The starting design is a nanobody modelled against a Radical SAM protein from Lentisphaerota, with all three CDRs and part of the framework touching the target. All structures and binding effects here come from computation rather than measurement.

Target sequence: MRIFNTGYSTDFDGPGTRLIYYLKGCNFRCDWCGAPESISPETQILRYPDRTAIAGSNITPEEILEKVLAARDFISGVTFGGGEPTLQYRELAATLELLRKNNIHTAMESNASTPGFLELAVMVDWLFSDLKTLDKNKFCKRVNPDVEYVEIVRANLCFAAEHQSNLVIRIPVIAGLNDEDGAQNQLLDFCRELSALRRNGVLHVQLLRQHHLGNVKYQALGLQCRCENTEPPPRENLERFAEKLNANGIKVSLFG

Starting nanobody: EVQLVESGGGLVQAGGSLRLSCAASGRSVSDFIMGWFRQAPGKERTFVARIPGEGGSTYYADSVKGRFTISRDNAKNTVYLQMNSLKPEDTAIYYCAALDFDGNFLLDLYWGQGTQVTVSS

The predicted pose of the binder on its target:
């Protein structure tokens, strides 16, 4: 698999302490993306004023298993994220099977937009799936010109809601995209639809406040950050959205 | 690289308390998931407790839960294991360990030399 980074988090990217592999390549061009090195599948050089760094390396499913087993007592499981991990469907599926055979807890973070999503969504123990906007005009402008992805994501999230017991819907709350009442109500209506598909659980939504987009990585790649607003939305907008979700029986976690 | 040196071991009576220290040098303990392990005579090394490098939950083996507390002091670059209500079965060499999550898959595991804890009945 092609990856650009590793990391960890606690109680955020899955239960407990997660070892995180960030896969390289993404089919979206979100203008708020904090990891522009995740978009190209190719190895890239990041040129900072005082150093260079390389983004992109190869790791096999067996190499991942070896490292995970060595770290087993330090972690609760493994999470796959990055760009869009489902673009590397075959090797990711092989990796998930190796981890499962060794009783390692697995999670995935996906934009839910690819054919590979459907199989992988039911292979992991926990699934985080993005819900960005259902407004096709804003999607075209800020996410991807191919607005057919809006309907693909809707269908794939409905599939995940019905078939994955441990689903978290991630809503990145981005100024000017989805932080206003009208956008919140549109997303709420869809979250109610997803909630109705849950067989034995409550829908869980994570609201992720837009962080400040430093342009350091964009500059290091010779790119311009296209984000219309670099400031986070007002925190009260997230709190109001959380109140709407909670009032409809949806479990909400706020971050940022 | 990080170097880990444990201290604070010794002989203690059952029901007593000890605090182990793991002093790190070369790099900050906040860069790692830090852990305590122990090895009883003739046994394999087993997990005791871990603490993440940044905010988050601590985790304990069932045999020590409620009796032992792992903590970190970033200013002193030191990790602690507070051991209360000690039992003879806690007798072991205690090891500090650091797991490095550095980018590009360098999951390096660093060990200290160990400190002996002996709990008398």
């Amino acid at each position: 698999m092609r990856i650009f980074n590793t990391g960890y988090s606690t109680d955020f990217d899955g239960p407990g302490t997660r070892l995180i592999y960030y896969l390289k390549g993404c089919n979206f061009r979100c203008d708020w993306c904090g990891a522009p090195e995740s978009i190209s599948p190719e190895t890239q050089i990041l040129r900072y004023p005082d150093r260079t760094a390389i983004a992109g390396s190869n790791i096999t499913p067996e190499e991942i298993l070896e490292k995970v087993l060595a770290a087993r007592d330090f972690i609760s499981g493994v999470t796959f994220g990055g760009g869009e991990p489902t673009l590397q469907y075959r090797e990711l599926a092989a990796t998930l099977e190796l981890l499962r055979k060794n009783n390692i807890h697995t999670a995935m973070e996906s934009n839910a937009s690819t054919p590979g999503f459907l199989e992988l969504a039911v292979m992991v123990d926990w699934l985080f799936s993005d819900l960005k906007t259902l407004d096709k005009n804003k999607f075209c402008k800020r996410v991807n010109p191919d607005v057919e992805y809006v309907e693909i994501v809707r269908a794939n999230l409905c599939f995940a809601a019905e078939h994955q017991s441990n689903l978290v819907i991630r809503i990145p709350v981005i100024a000017g995209l989805n932080d206003e009442d009208g956008a919140q109500n549109q997303l709420l209506d869809f979250c109610r639809e997803l909630s109705a598909l849950r067989r034995n659980g409550v829908l869980h939504v994570q609201l992720l406040r837009q962080h400040h987009l430093g342009n350091v990585k964009y500059q290091a790649l010779g790119l311009q950050c296209r984000c219309e607003n670099t400031e986070p939305p007002p925190r009260e907008n997230l709190e109001r959205f959380a109140e709407k979700l909670n009032a409809n029986g949806i479990k909400v976690s706020l971050f940022g | 690289e990080v170097q880990l040196v444990e201290s604070g071991g010794g002989l203690v009576q059952a029901g007593g308390s000890l605090r182990l220290s793991c002093a790190a040098s070369g790099r900050s303990v906040s860069d790692f998931i830090m852990g305590w392990f122990r090895q009883a005579p003739g046994k394999e090394r087993t997990f005791v407790a871990r603490i993440p490098g940044e905010g988050g939950s601590t985790y304990y083996a069932d045999s020590v839960k409620g009796r032992f507390t792992i903590s970190r002091d970033n200013a002193k670059n030191t990790v602690y294991l507070q051991m209360n209500s000690l039992k003879p079965e806690d007798t072991a060499i205690y090891y500090c360990a650091a797991l490095d999550f550095d980018g590009n898959f360098l999951l390096d595991l660093y060990w200290g030399q160990g400190t002996q804890v002996t709990v008398s009945s």

Numbering is sequential along each chain and follows no antibody scheme. Binder residues Ile33, Phe37, Arg50, Ala97, Leu99 and Leu109 surround Phe74 on a target helix. CDR2 meets target Tyr8 and Asp11, while CDR3 spans the helix and the strands carrying target Thr6, Tyr8 and Leu19. Each design modifies the reference, the best design so far.

## Design 1: R50V and A97I

Binder Arg50 in CDR2 hydrogen-bonds to target Ser76 and the backbone of Asp73 and Phe74, and lies against Phe74 and Ile75. Binder Ala97 in CDR3 also touches Phe74. The R50V/A97I variant is predicted to bind far less tightly than the reference. No reliable pose emerges. Lost hydrogen bonds are a plausible cause, though A97I may contribute.

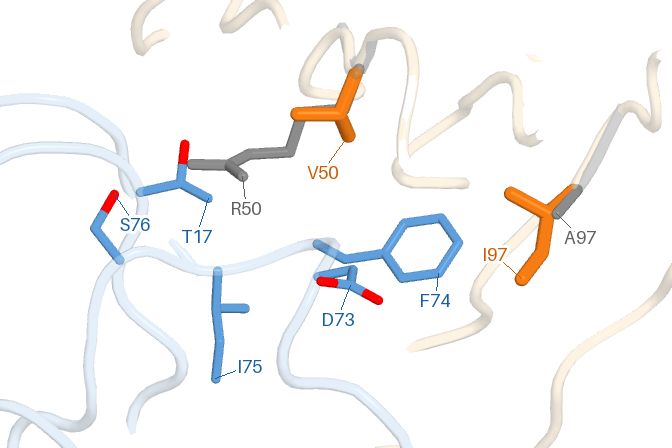
R50V and A97I overlaid on the reference pose, with old side chains gray, new ones orange, and target residues including Asp73, Phe74 and Ser76 blue. These views use one predicted model apiece and draw its polar contacts as dashes; some don't hold up in repeat predictions, and the text doesn't count them.

## Design 2: I33M

I33M replaces a CDR1 residue resting against target Tyr8 and Phe74. It is a predicted loss for binding. The pose is uncertain, but flexible methionine may fit between these rings less well than branched isoleucine.

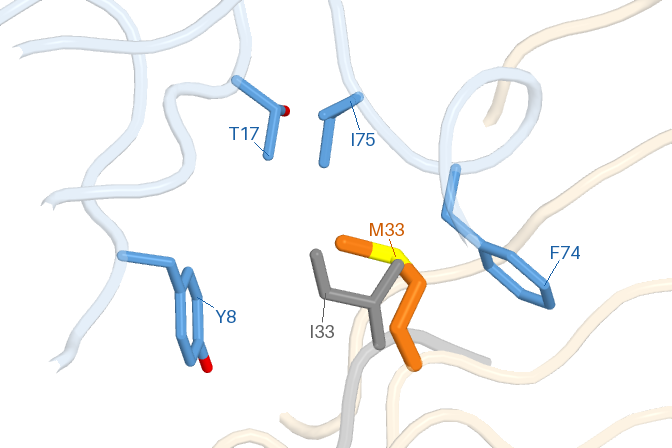
I33M with target Tyr8, Thr17, Phe74 and Ile75.

## Design 3: S57P

S57P removes a CDR2 serine that hydrogen-bonds to target Asp11. The prediction is essentially no change in binding, and the reference stays. Proline leans on target Thr10 instead, so the hydrogen bond seems either dispensable or offset by this contact.

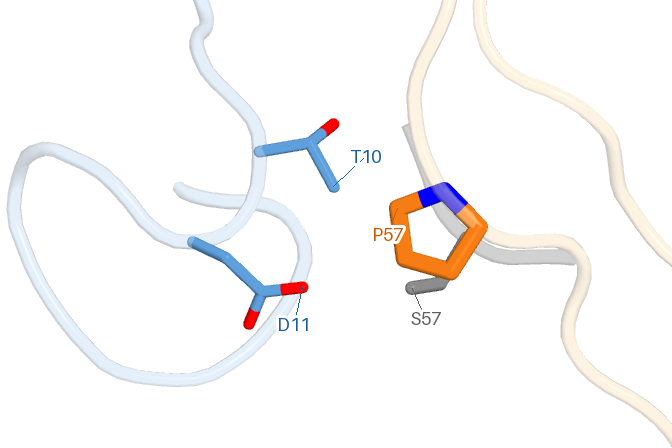
S57P with target Thr10 and Asp11.

## Design 4: L107M

Leu107 in CDR3 contacts target Leu19 and Lys67. Once L107M is made, the binder is expected to grip about as tightly as the reference, and leucine is retained. Methionine keeps the Leu19 contact and trades Lys67 for target Ala71, suggesting that either hydrophobic side chain serves.

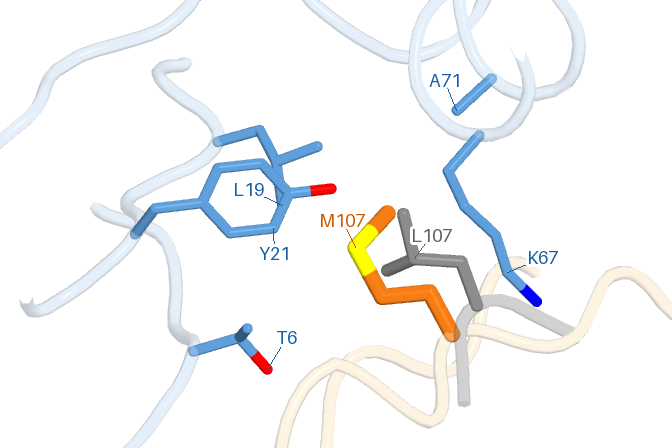
L107M with target residues including Leu19, Lys67 and Ala71.

## Design 5: S57R and L99Y

Binder Ser57 hydrogen-bonds to target Asp11, and Leu99 in CDR3 sits against target Ala71 and Phe74. The S57R/L99Y variant is computed to bind much less tightly than the reference. It cannot be placed with confidence. Tyrosine may crowd the helix, but its effect cannot be separated from the arginine's.

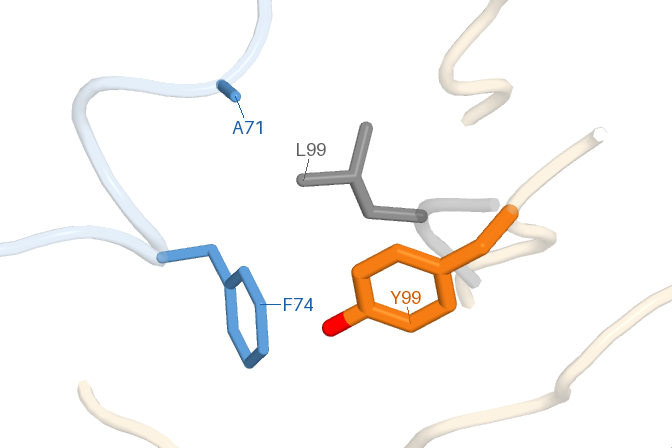
L99Y with target Ala71 and Phe74.

## Design 6: G103R

G103R adds a long, charged side chain where CDR3 only grazes target Asn5 and Thr6. The change is modelled as roughly binding-neutral and is not kept. Arginine makes the same marginal contact and apparently finds no partner.

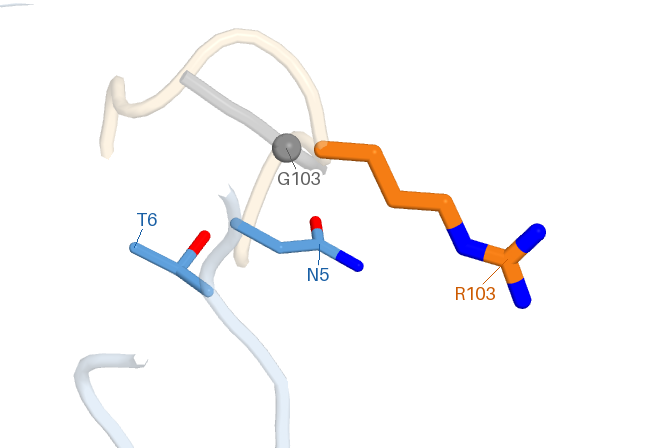
G103R with target Asn5 and Thr6.

## Design 7: F101I and L106G

In CDR3, Phe101 rests on target Tyr8, while Leu106 has no lasting contact. Together, F101I and L106G give a better predicted binder, which becomes the reference. Ile101 fits against target Gly7, Tyr8 and Leu19 and makes a backbone hydrogen bond to Thr6, while Gly106 stays unengaged. The broader fit on the strands may explain the gain, although neither change is tested alone.

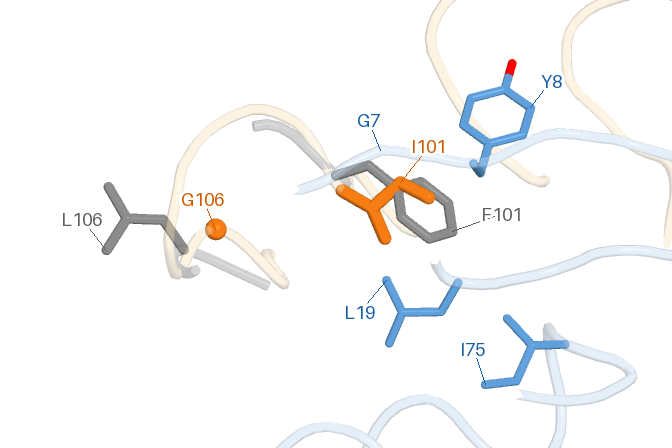
F101I and L106G with target Gly7, Tyr8, Leu19 and Ile75.

## Design 8: R50W

Binder Arg50 supplies hydrogen bonds to target Asp73, Phe74 and Ser76. With R50W, the binder is expected to grip far more loosely than the reference. Its pose is unresolved. Neither tryptophan nor the earlier valine can reproduce arginine's array of hydrogen-bond donors, which this site probably needs.

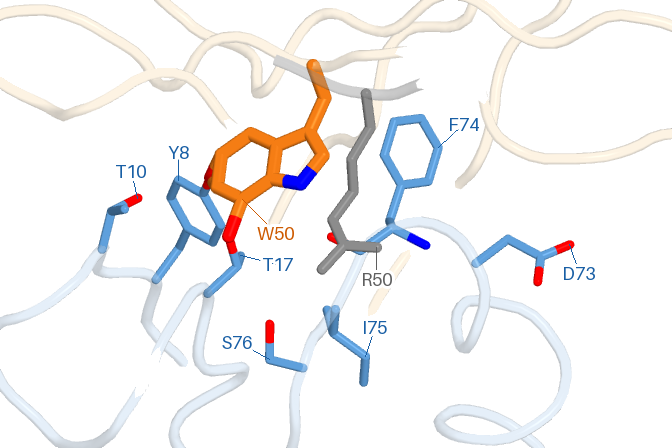
R50W with target residues including Asp73, Phe74, Ile75 and Ser76.

## Design 9: L99S

Binder Leu99 covers target Ala71 and Phe74. The L99S variant is predicted to bind far less tightly than the reference. No dependable pose results, but small, polar serine would likely leave this hydrophobic patch poorly covered.

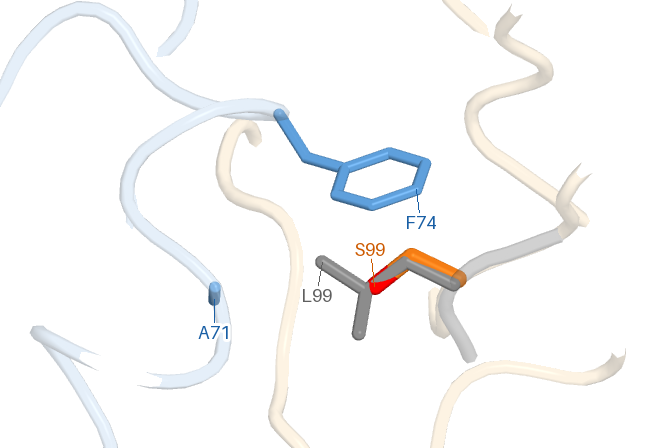
L99S overlaid on the reference pose, with target Ala71 and Phe74.

## Design 10: S57K and A97M

S57K replaces the binder's hydrogen-bond partner for target Asp11, and A97M enlarges a residue touching target Phe74. The pair is a large computed loss for binding, with no trustworthy pose. Since binder position 57 tolerates proline, crowding by methionine seems the likelier cause, though lysine is not ruled out.

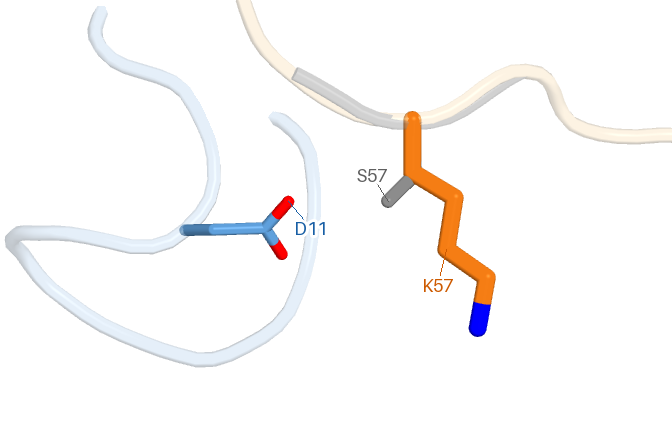
S57K overlaid on the reference pose, with target Asp11.

## Design 11: L107D

L107D puts a negative charge where leucine meets target Leu19 and Lys67. The result is a worse predicted binder. Asp107 holds no steady contact, even with Lys67. Binder Ser57 gains a backbone hydrogen bond to target Asp11, and binder Leu99 reaches target Tyr8, but these apparently do not replace the lost hydrophobic packing.

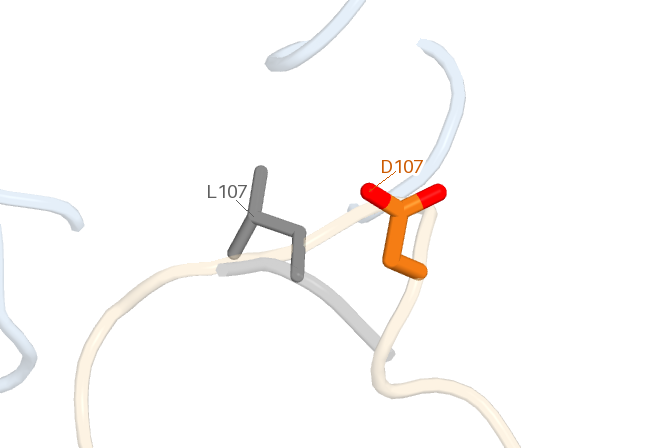
L107D with the old binder overlaid on the new pose and no target residue near enough to draw.

## Design 12: L109I

Leu109 in CDR3 borders target Phe74. Once L109I is made, the binder is expected to grip more tightly than the reference, and the change is carried forward. Ile109 still touches Phe74, while binder Ile101 gains packing against target Thr6 and binder Leu107 against target Ala71. The different branching may help CDR3 settle onto the target.

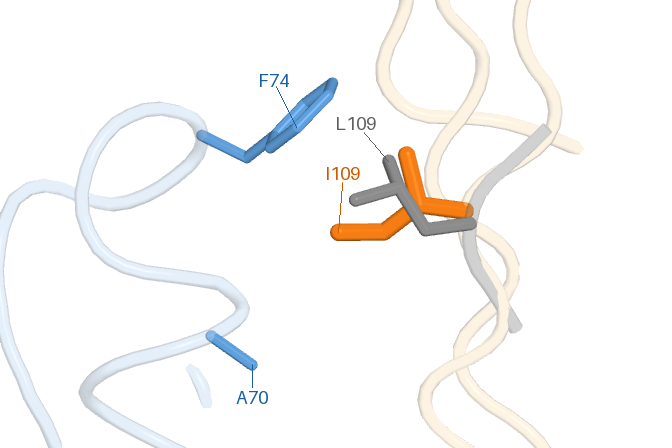
L109I with target Ala70 and Phe74.

## Design 13: G55L and N104L

Gly55 in CDR2 brushes target Thr10, and Asn104 in CDR3 lightly touches target Thr6, Ile54 and Ser57. The G55L/N104L variant is modelled to bind less tightly than the reference. Leu104 reaches target Ile3, whereas Leu55 finds no stable partner. These contacts do not explain the loss.

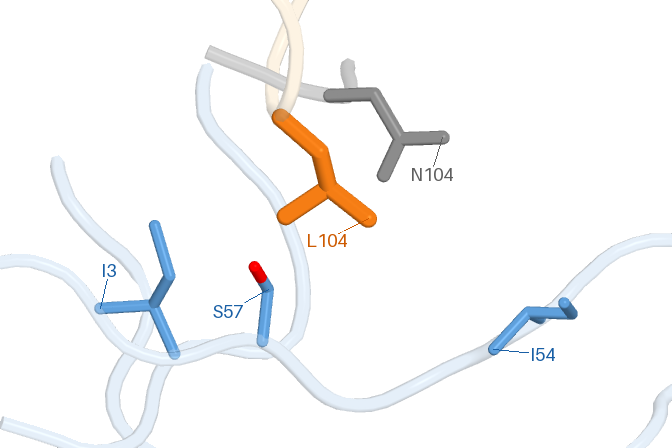
N104L with target Ile3, Ile54 and Ser57.

## Design 14: F105H and I109V

In the reference, Phe105 of CDR3 lies on target Ser57, Asn58 and Ile59 and makes a backbone hydrogen bond to Lys67. Binder Ile109 contacts target Phe74. F105H with I109V is a large predicted loss for binding.

His105 only skims target Ser57 and Lys67, while Val109 touches target Ala71 and Phe74. Binder Gly103 gains a hydrogen bond between its backbone and that of target Thr6. However, binder Phe47 and Arg50 lose contacts with target Asp73, as does binder Pro52 with target Thr10. Poorer packing by the more polar histidine may be responsible, but valine could contribute.

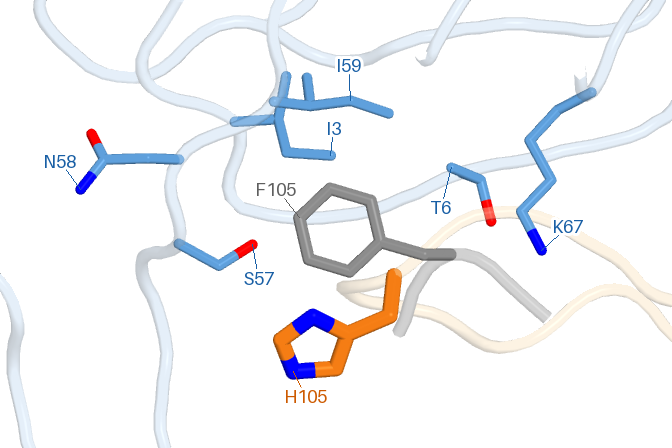
F105H with target residues including Ser57, Asn58, Ile59 and Lys67.

## Design 15: S30R and I109P

Ser30 in CDR1 scarcely reaches target Tyr8, while binder Ile109 sits against target Phe74. S30R and I109P give a far worse predicted binder, whose placement is uncertain. Proline may distort the end of CDR3, although the arginine's role is unknown.

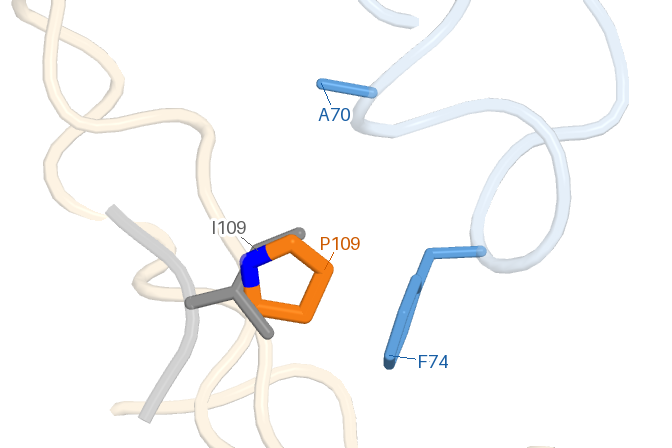
I109P with target Ala70 and Phe74.

## Design 16: G106D

Gly106 in CDR3 has no persistent target contact. With G106D, the binder is expected to grip far more tightly than the reference, and the change is kept. Asp106 forms a salt bridge with target Lys67, the likely source of the gain.

Binder Ile101 and Gly103 also gain backbone hydrogen bonds to target Thr6 and Asn5, respectively, and binder Asp102 meets target Tyr8. Binder Pro52 and Leu107 lose their respective contacts with target Thr10 and Ala71.

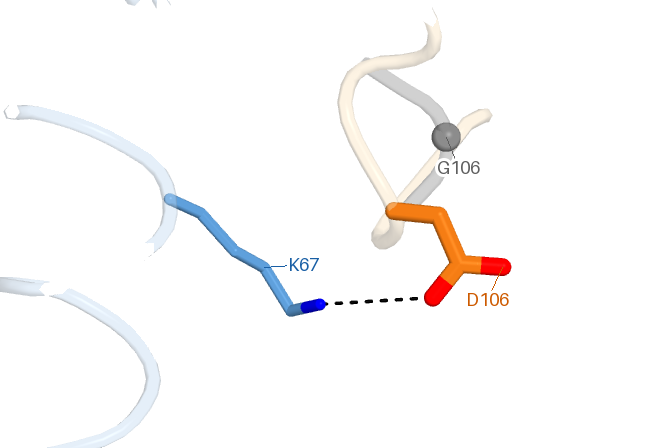
G106D with target Lys67.

## The final design and what the target favors

Design 16 is the best overall, with a confidently modelled interface and far stronger predicted binding than the start. It carries F101I, L109I and L106D, the last reached by way of glycine.

Final nanobody: EVQLVESGGGLVQAGGSLRLSCAASGRSVSDFIMGWFRQAPGKERTFVARIPGEGGSTYYADSVKGRFTISRDNAKNTVYLQMNSLKPEDTAIYYCAALDIDGNFDLDIYWGQGTQVTVSS

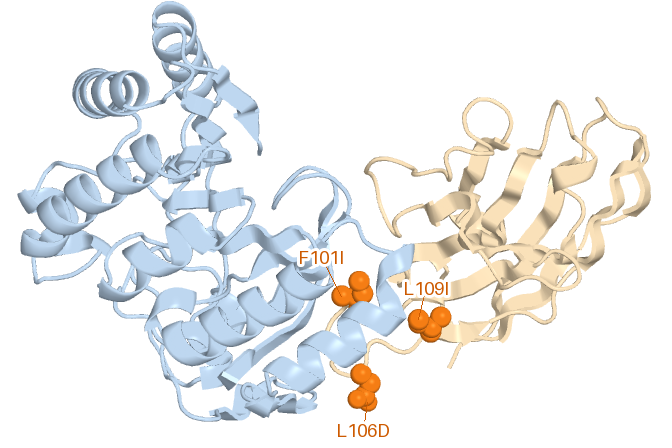
The final complex, with the target pale blue, the binder pale orange and side chains that differ from the start as orange spheres.

The predictions favor a close hydrophobic fit around target Phe74, built from binder Ile33, Phe37, Ala97, Leu99 and Ile109, with Arg50 donating hydrogen bonds alongside. Against the target's strands, they favor isoleucine at binder position 101 and phenylalanine at 105, both on evidence from paired changes, and leucine or methionine at 107. Aspartate suits binder position 106, where it pairs with target Lys67, but not neighboring 107. Proline at binder position 57 and arginine at 103 are tolerated without benefit.

The predictions argue against replacing binder Arg50 with a hydrophobic residue, shrinking Leu99 to serine or placing methionine at 33. Less certainly, because each comes with another change, they also disfavor larger side chains at 97 or 99 and valine or proline at 109.